Interviewer: The target is a bacterial enzyme, 5-carboxymethyl-2-hydroxymuconate isomerase, and the site spans two loops and the helices around them.

The target sequence is: MPHIAIEVSPSLLPSIQWEPVLHAMHLALAERGWARLADLKSRVAPIAVGLCGDDPHAQQLIATLTLTNPRPPQMCSAMAEVVFEHLSRAIGAIGPIGPIDAHPEAAAWVQCGVFLQEHPKSHYLKRQWNAPPPAPSTP

The starting minibinder, 69 residues long, is: FDDPDNPTREELRREREAVRAAREFYDRRAAARAARGGGSQEDKEDAELEAEFFQEFLRRLRRMERALQ

Folding the sequences together gives this model.
């Protein structure tokens, strides 16, 4: 039941192809056997008002990976690393980063971070409606 | 990119360590469930899920080992 909540500067939001990035990230986590694919949930939200230090042009992409099933600590760290690497690659793939009308010599400062949070399973309530049936087994 | 079909020897060593640590972790949890009687719905769900995850860890490790034979 891992959740990945991403908060991103509004100027970065349209620059990333989010569906393929999130899908690739989910596949990577599931391929490692760290989570069932169907249990992974990700979301991206724009930051309404943000500031990095005292730089009004600096941009940020902050993710929180939330885990509710007990896991070895090394695995939790490795999951956070996978999230970080996929988001870092997505940022790196944009090319020169800055406001559309910025001077060519003024590049925007971008920061990416990932938090790991763990909660007891009892702190998480989930219900589903119209869930798809499990995939059929080969005969 | 993490590619289990082209691991380095260092990557294989780290994966072996991770699988041993996971084995120990899940064995402790199974022992704790057994000490409580092991019959709750949550205990049954945890046991099934943790066994599923550990089998995937083993499958990935075996794949990396074959690649470095």
């Amino acid at each position: 039941m891992p959740h990945i909540a991403i908060e991103v500067s509004p100027s970065l939001l349209p620059s990333i192809q989010w569906e393929p990035v999130l899908h690739a990230m989910h596949l990577a986590l599931a391929e490692r056997g760290w989570a069932r694919l169907a249990d992974l949930k990700s979301r991206v939200a724009p930051i309404a008002v943000g500031l990095c230090g005292d730089d009004p042009h600096a941009q940020q992409l902050i993710a929180t990976l939330t885990l509710t099933n007990p896991r070895p600590p090394q695995m939790c760290s490795a999951m956070a690393e996978v999230v970080f690497e996929h988001l870092s690659r997505a940022i790196g793939a944009i090319g020169p980063i800055g406001p559309i009308d910025a001077h060519p010599e003024a590049a925007a400062w971008v920061q990416c971070g990932v938090f790991l949070q763990e909660h007891p399973k009892s702190h998480y309530l989930k219900r589903q409606w119209n869930a798809p049936p499990p995939a059929p087994s080969t005969p | 990119f993490d590619d289990p079909d082209n691991p380095t020897r260092e990557e294989l060593r780290r994966e072996r360590e991770a699988v041993r640590a996971a084995r120990e972790f899940y064995d402790r949890r199974a022992a704790a469930r057994a000490a409580r009687g092991g019959g709750s719905q949550e205990d049954k769900e945890d046991a099934e899920l943790e066994a599923e995850f550990f089998q995937e860890f083993l499958r990935r490790l075996r794949r990396m080992e074959r690649a470095l034979q």

How do the two fit together?

Designer: Every structure and every effect on binding here comes from computation, not measurement. Binder helix 1 lays F25, Y26 and R29 against the target's P70-R71-P72 stretch. Helix 2 sets L49, F53, E56 and F57 along the target loop from G33 to R36. The binder's D2, D46 and E52 form salt bridges with target R32, K121 and R36, respectively. This design is the baseline until a mutant outranks it.

Interviewer: What happens with F25->Q + L49->F in the binder?

Designer: Predicted affinity falls. In the baseline, F25 covers target P70, R71 and P72, while L49 rests on target R36 and N69. The mutant cannot be placed reliably, so its contacts are unknown. Polar glutamine may be a poor substitute for an aromatic ring against prolines, but either substitution could be responsible.

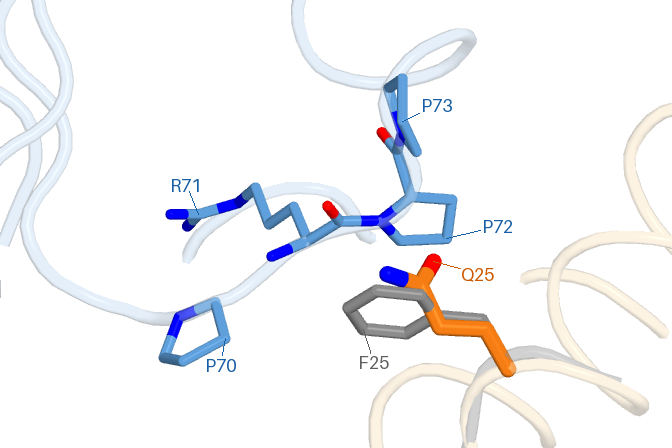
F25->Q is overlaid on the baseline's pose near target P70 to P73, with the old side chain gray, the new one orange and target residues blue. Throughout, dashed lines are the polar contacts of just the one model drawn; the description keeps to bonds found in a majority of the models.

Interviewer: And F1->D + F25->N?

Designer: This mutant is predicted to bind more weakly, and its position on the target is uncertain. It gives up both the ring on the target's prolines and F1, which lies against target R89 from the binder's N-terminal loop. This pair alone cannot tell us which loss matters.

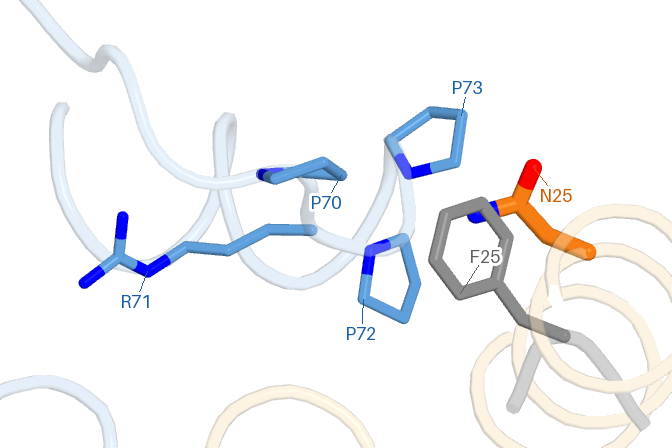
F25->N is shown beside target P70, R71, P72 and P73.

Interviewer: What does F1->D do alone?

Designer: Predicted affinity is about the same, and the baseline stays. The contact with target R89 goes, and the aspartate finds no lasting partner despite its complementary charge. F1 thus looks dispensable here, which points to F25->N as the likely problem in the previous mutant.

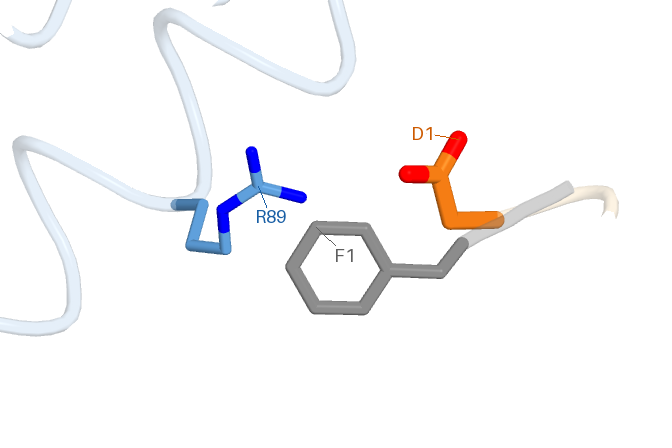
F1->D is shown with target R89.

Interviewer: How about F25->I + L49->F?

Designer: The modelled interface deteriorates, leaving no dependable pose. Isoleucine keeps position 25 hydrophobic, but its branched shape may not cover the target's prolines as a flat ring does. Alternatively, phenylalanine at 49 may crowd target R36 and N69. The two effects cannot be separated.

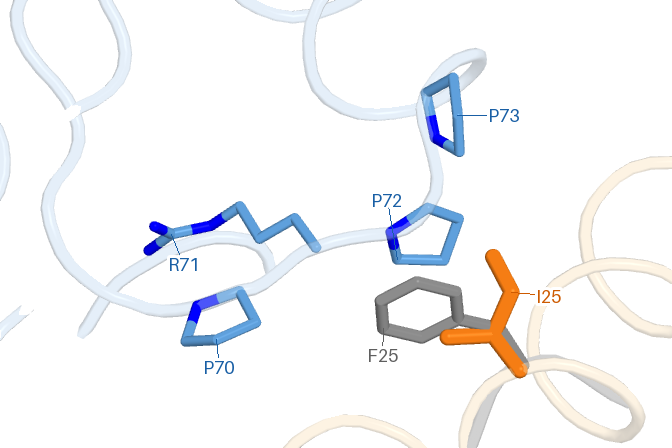
F25->I is overlaid on the baseline's pose beside target P70 to P73.

Interviewer: And F25->D by itself?

Designer: It is predicted to diminish binding, and here position 25 alone is responsible. There is no trustworthy pose to inspect, but aromatic faces generally pack well against proline rings. I infer that a short, charged side chain, which is costly to strip of water, cannot replace that packing on target P70 to P72.

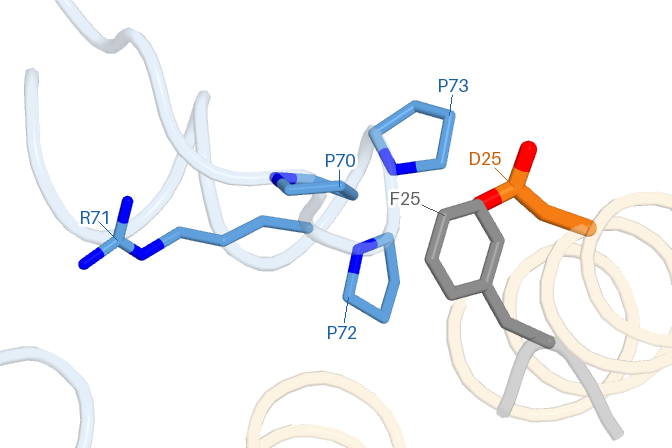
F25->D is shown next to target P70 to P73.

Interviewer: What about E17->M, in helix 1?

Designer: Predicted binding is essentially unchanged, so it is not kept. Neither glutamate nor methionine makes steady contact with the target, so the added hydrophobic surface apparently has nothing to rest on.

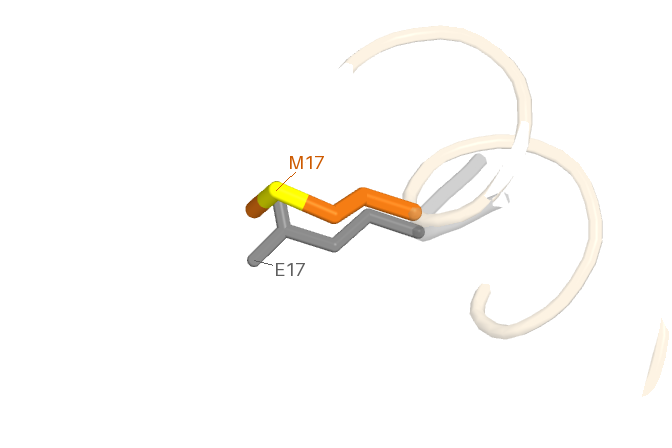
E17->M is shown with no target residue near enough to draw.

Interviewer: What comes of F1->S + E50->D?

Designer: Predicted affinity falls, and the mutant has no clear placement. F1 touches target R89 in the baseline but seems expendable, and E50, in helix 2, has no regular target partner. The contacts do not explain this result. Aspartate favors helices less than glutamate does, which is one possible cause.

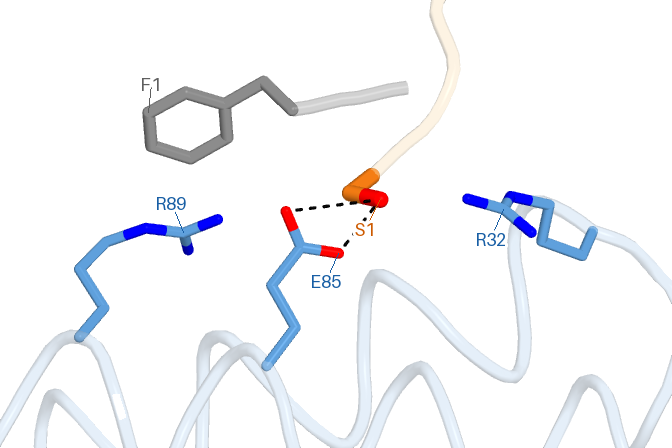
F1->S is shown with target R32, E85 and R89.

Interviewer: And F1->L + A22->L?

Designer: The pair is predicted to bind more weakly. A22, in helix 1, only grazes target P72, and leucine might be too bulky for that spot. That remains a guess, since the mutant's pose is unresolved and the ring against target R89 is replaced too.

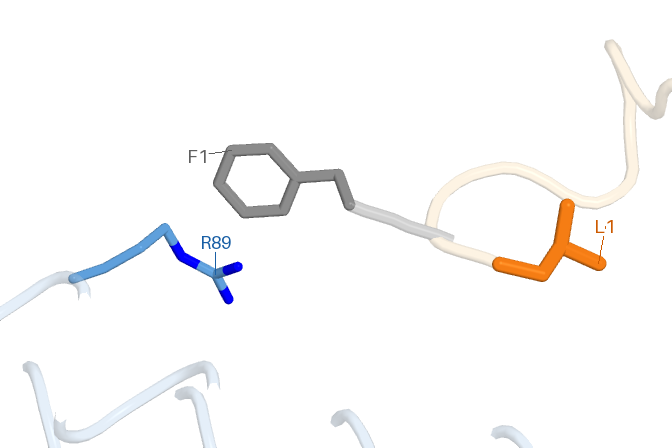
F1->L is overlaid on the baseline's pose near target R89.

Interviewer: How does L49->E + F53->L fare, in helix 2?

Designer: Predicted affinity holds roughly level, so the starting design remains the baseline. E49 still leans on target R36 and now hydrogen bonds to target N69, but it sits near the like charge of target D39. L53 keeps the phenylalanine's contacts with target W34 and A35 and adds G33 and R36. Meanwhile, binder Y26 leaves target P72. Gains and losses may cancel.

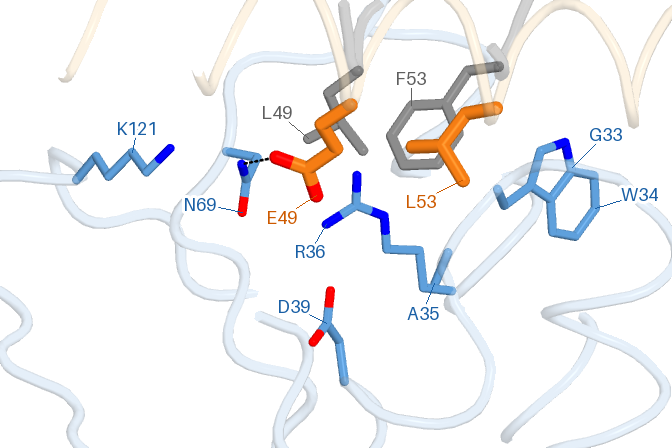
L49->E + F53->L is shown with target G33 to R36, D39, N69 and K121.

Interviewer: What about F25->L + F57->M?

Designer: Together they are predicted to diminish binding. In the baseline, F25 covers the target's prolines and F57 lies against target W34 and M75, but the mutant settles into no reliable pose. Every mutant so far that lacks the ring at 25 has fared worse, so I suspect the leucine, though this pair does not isolate it.

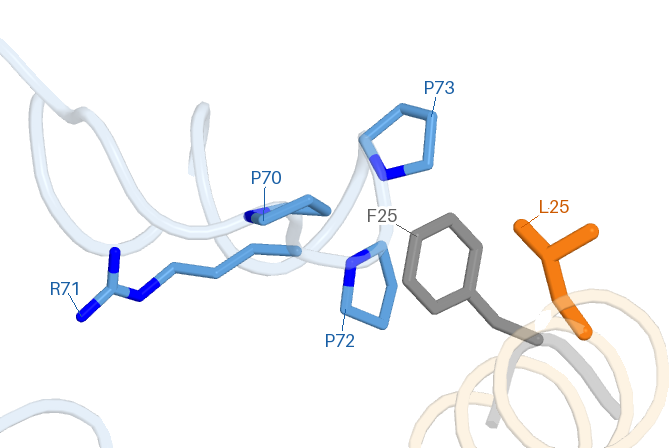
F25->L is overlaid on the baseline's pose alongside target P70 to P73.

Interviewer: What does E56->I do?

Designer: The modelled interface improves, and this mutant becomes the baseline. Both side chains sit against target G33 from helix 2. Glycine leaves its backbone exposed, and a hydrophobic group probably covers that surface at less cost than a carboxylate. One helical turn away, binder F53 also gains contact with target G33 and R36, suggesting a closer fit along the loop.

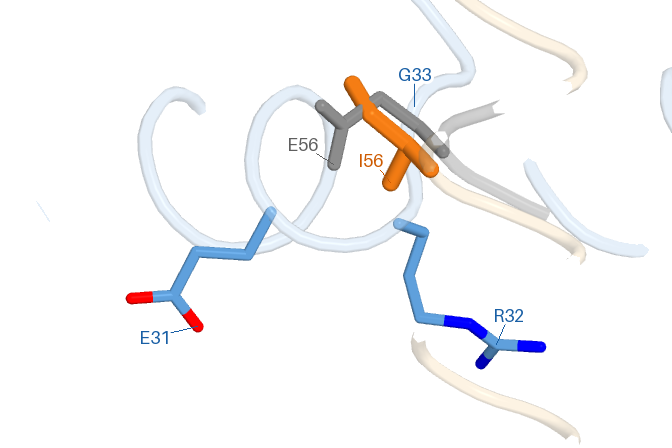
E56->I is shown with target E31, R32 and G33.

Interviewer: And F1->Y + F57->Y?

Designer: Predicted affinity falls, so neither is kept. F1 lies on target H86 and R89 in this baseline, whereas Y1 only brushes target R32. Y57 keeps target M75 but loses the phenylalanine's contacts with G33 and W34. A new salt bridge from binder R63 to target E31 does not make up the difference. The added hydroxyls may be hard to bury, though I cannot say which costs more.

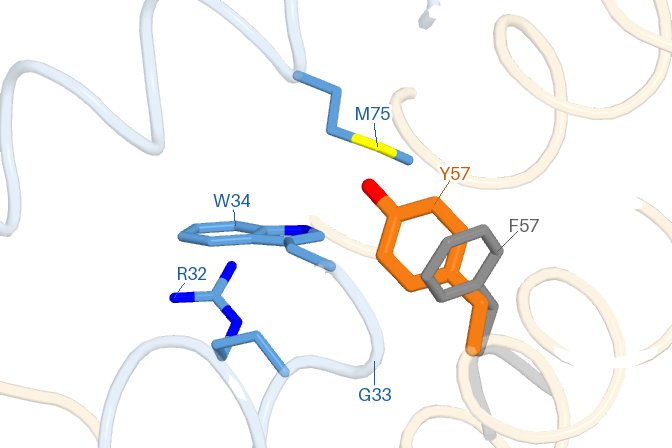
F57->Y is shown with target R32, G33, W34 and M75.

Interviewer: What happens with A18->L + F53->P?

Designer: Predicted affinity rises sharply, and both substitutions join the baseline. A18, in helix 1, has no steady partner, but leucine reaches target W34, Q74 and M75, a largely hydrophobic patch. P53 retains only G33 of the target stretch from G33 to R36 that phenylalanine covers. Elsewhere, binder R14 gains a salt bridge with target E81, L49 meets target N69 and I56 meets target R32. Since proline sheds contacts and usually strains a helix, L18 is the likelier source of the gain, but neither substitution is tested alone.

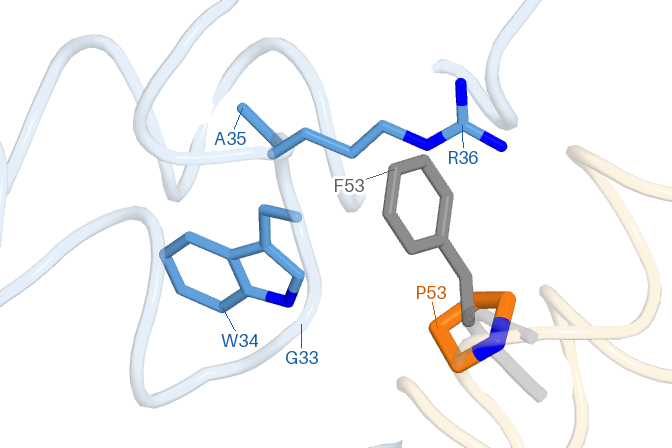
F53->P is shown beside target G33, W34, A35 and R36.

Interviewer: How about I56->N + R60->E, in helix 2?

Designer: This mutant is predicted to bind far more weakly. N56 keeps target G33 but loses R32, and binder P53 and F57 both come away from G33. R60 lies against target R32 despite their shared positive charge, yet glutamate makes no salt bridge there and merely skims target E31. The loss of packing along this stretch probably outweighs any relief from repulsion, and either substitution may contribute.

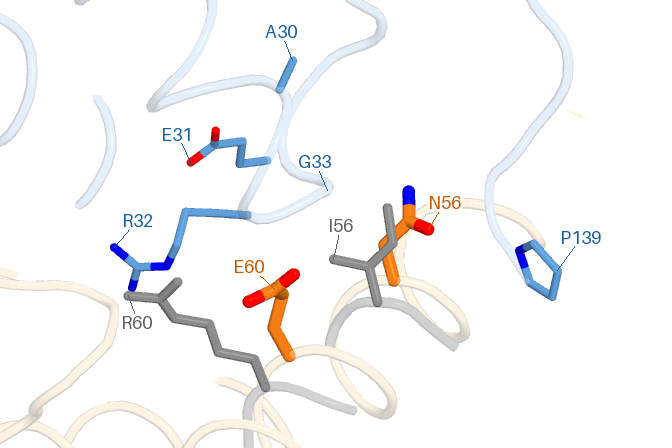
I56->N + R60->E is shown with target A30 to G33 and P139.

Interviewer: What does R29->F do?

Designer: The modelled interface deteriorates severely. R29, in helix 1, rests on target P70 in the baseline, and the mutant has no credible placement, so contacts cannot show why. Perhaps the spot needs arginine's flexible reach or its charge. An aromatic ring beside a proline is evidently no guarantee of a good fit.

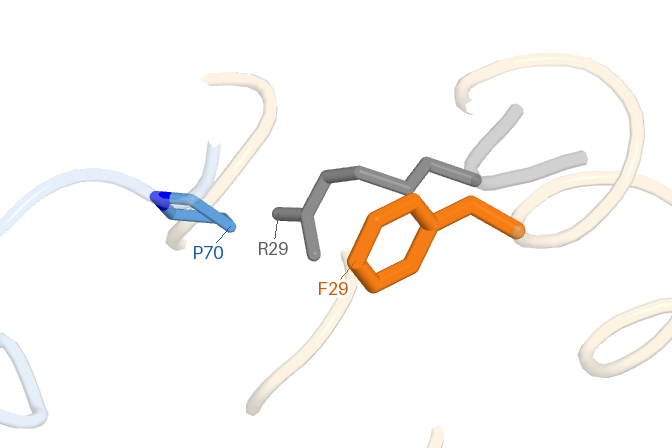
R29->F is shown next to target P70.

Interviewer: And P53->L + F57->M?

Designer: The pair is predicted to boost binding, and both are carried forward. L53 adds target A35 to the proline's contact with G33, and it should suit a helix better. M57 covers target G33, W34 and M75, just as phenylalanine does. The gain comes even though binder Y26 leaves target P72, L49 leaves target N69 and I56 leaves target R32. A more regular helix and methionine's flexibility could each help, and their shares are unknown.

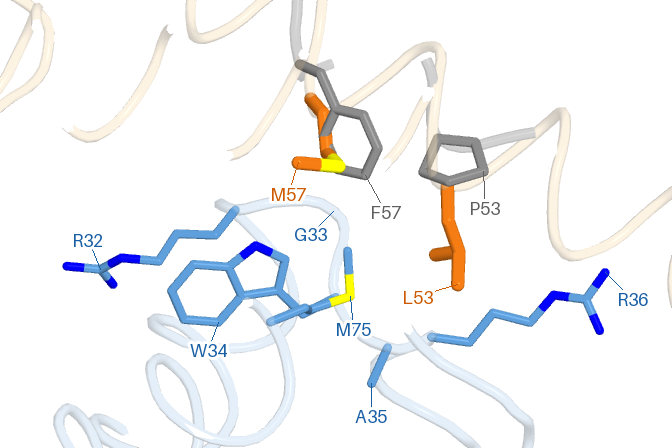
P53->L + F57->M is shown with target R32 to R36 and M75.

Interviewer: What comes of F1->S + L49->E?

Designer: Predicted affinity hardly moves, and the baseline stands. F1 now lies on target E85, H86 and R89, while serine only grazes target R32, although binder D2 picks up a salt bridge with R89. E49 keeps the leucine's contact with target R36 and again gains a hydrogen bond to target N69 at the price of approaching D39. These exchanges seem to balance.

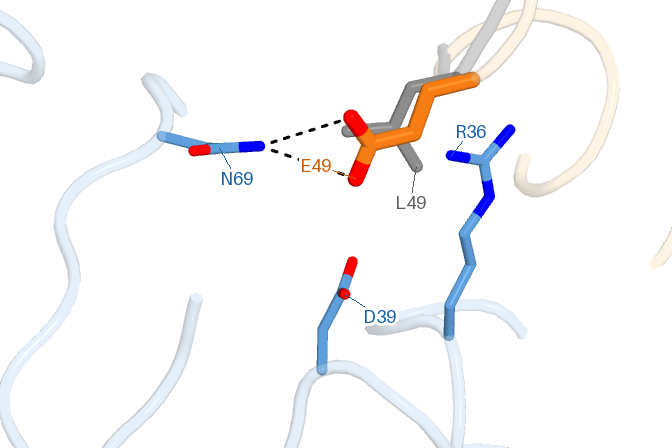
L49->E is shown with target R36, D39 and N69.

Interviewer: Which design is best overall?

Designer: It is the one carrying A18->L + F53->L + E56->I + F57->M relative to the start. It is predicted to bind far more tightly than the starting design, and its interface is modelled with confidence.

Its sequence is: FDDPDNPTREELRRERELVRAAREFYDRRAAARAARGGGSQEDKEDAELEAELFQIMLRRLRRMERALQ

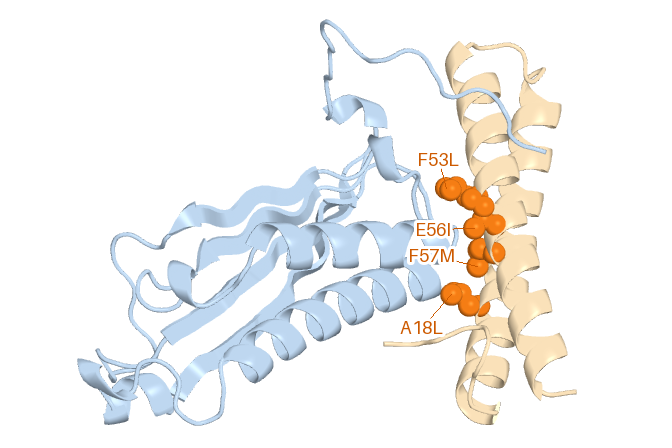
The final complex is shown with the target pale blue, the binder pale orange and the side chains that differ from the start as orange spheres.

Interviewer: So what does this target want from a binder?

Designer: The predictions favor hydrophobic cover over both target loops. On binder helix 1, that means phenylalanine at 25 against target P70 to P72, arginine at 29 beside P70, and leucine at 18 reaching target W34, Q74 and M75. On helix 2, they favor leucine at 53, isoleucine at 56 and methionine at 57 around target G33 to A35, with isoleucine the only one shown to help on its own. Salt bridges surround this core, from binder D2, R14, D46 and E52 to target R32, E81, K121 and R36, respectively.

They argue against giving up the ring at 25 or putting phenylalanine at 29. Less certainly, because the substitutions come in pairs, they disfavor tyrosine at 57 and asparagine at 56 with glutamate at 60. Hydrophobic bulk that never reaches the target, as at 17, brings no predicted benefit.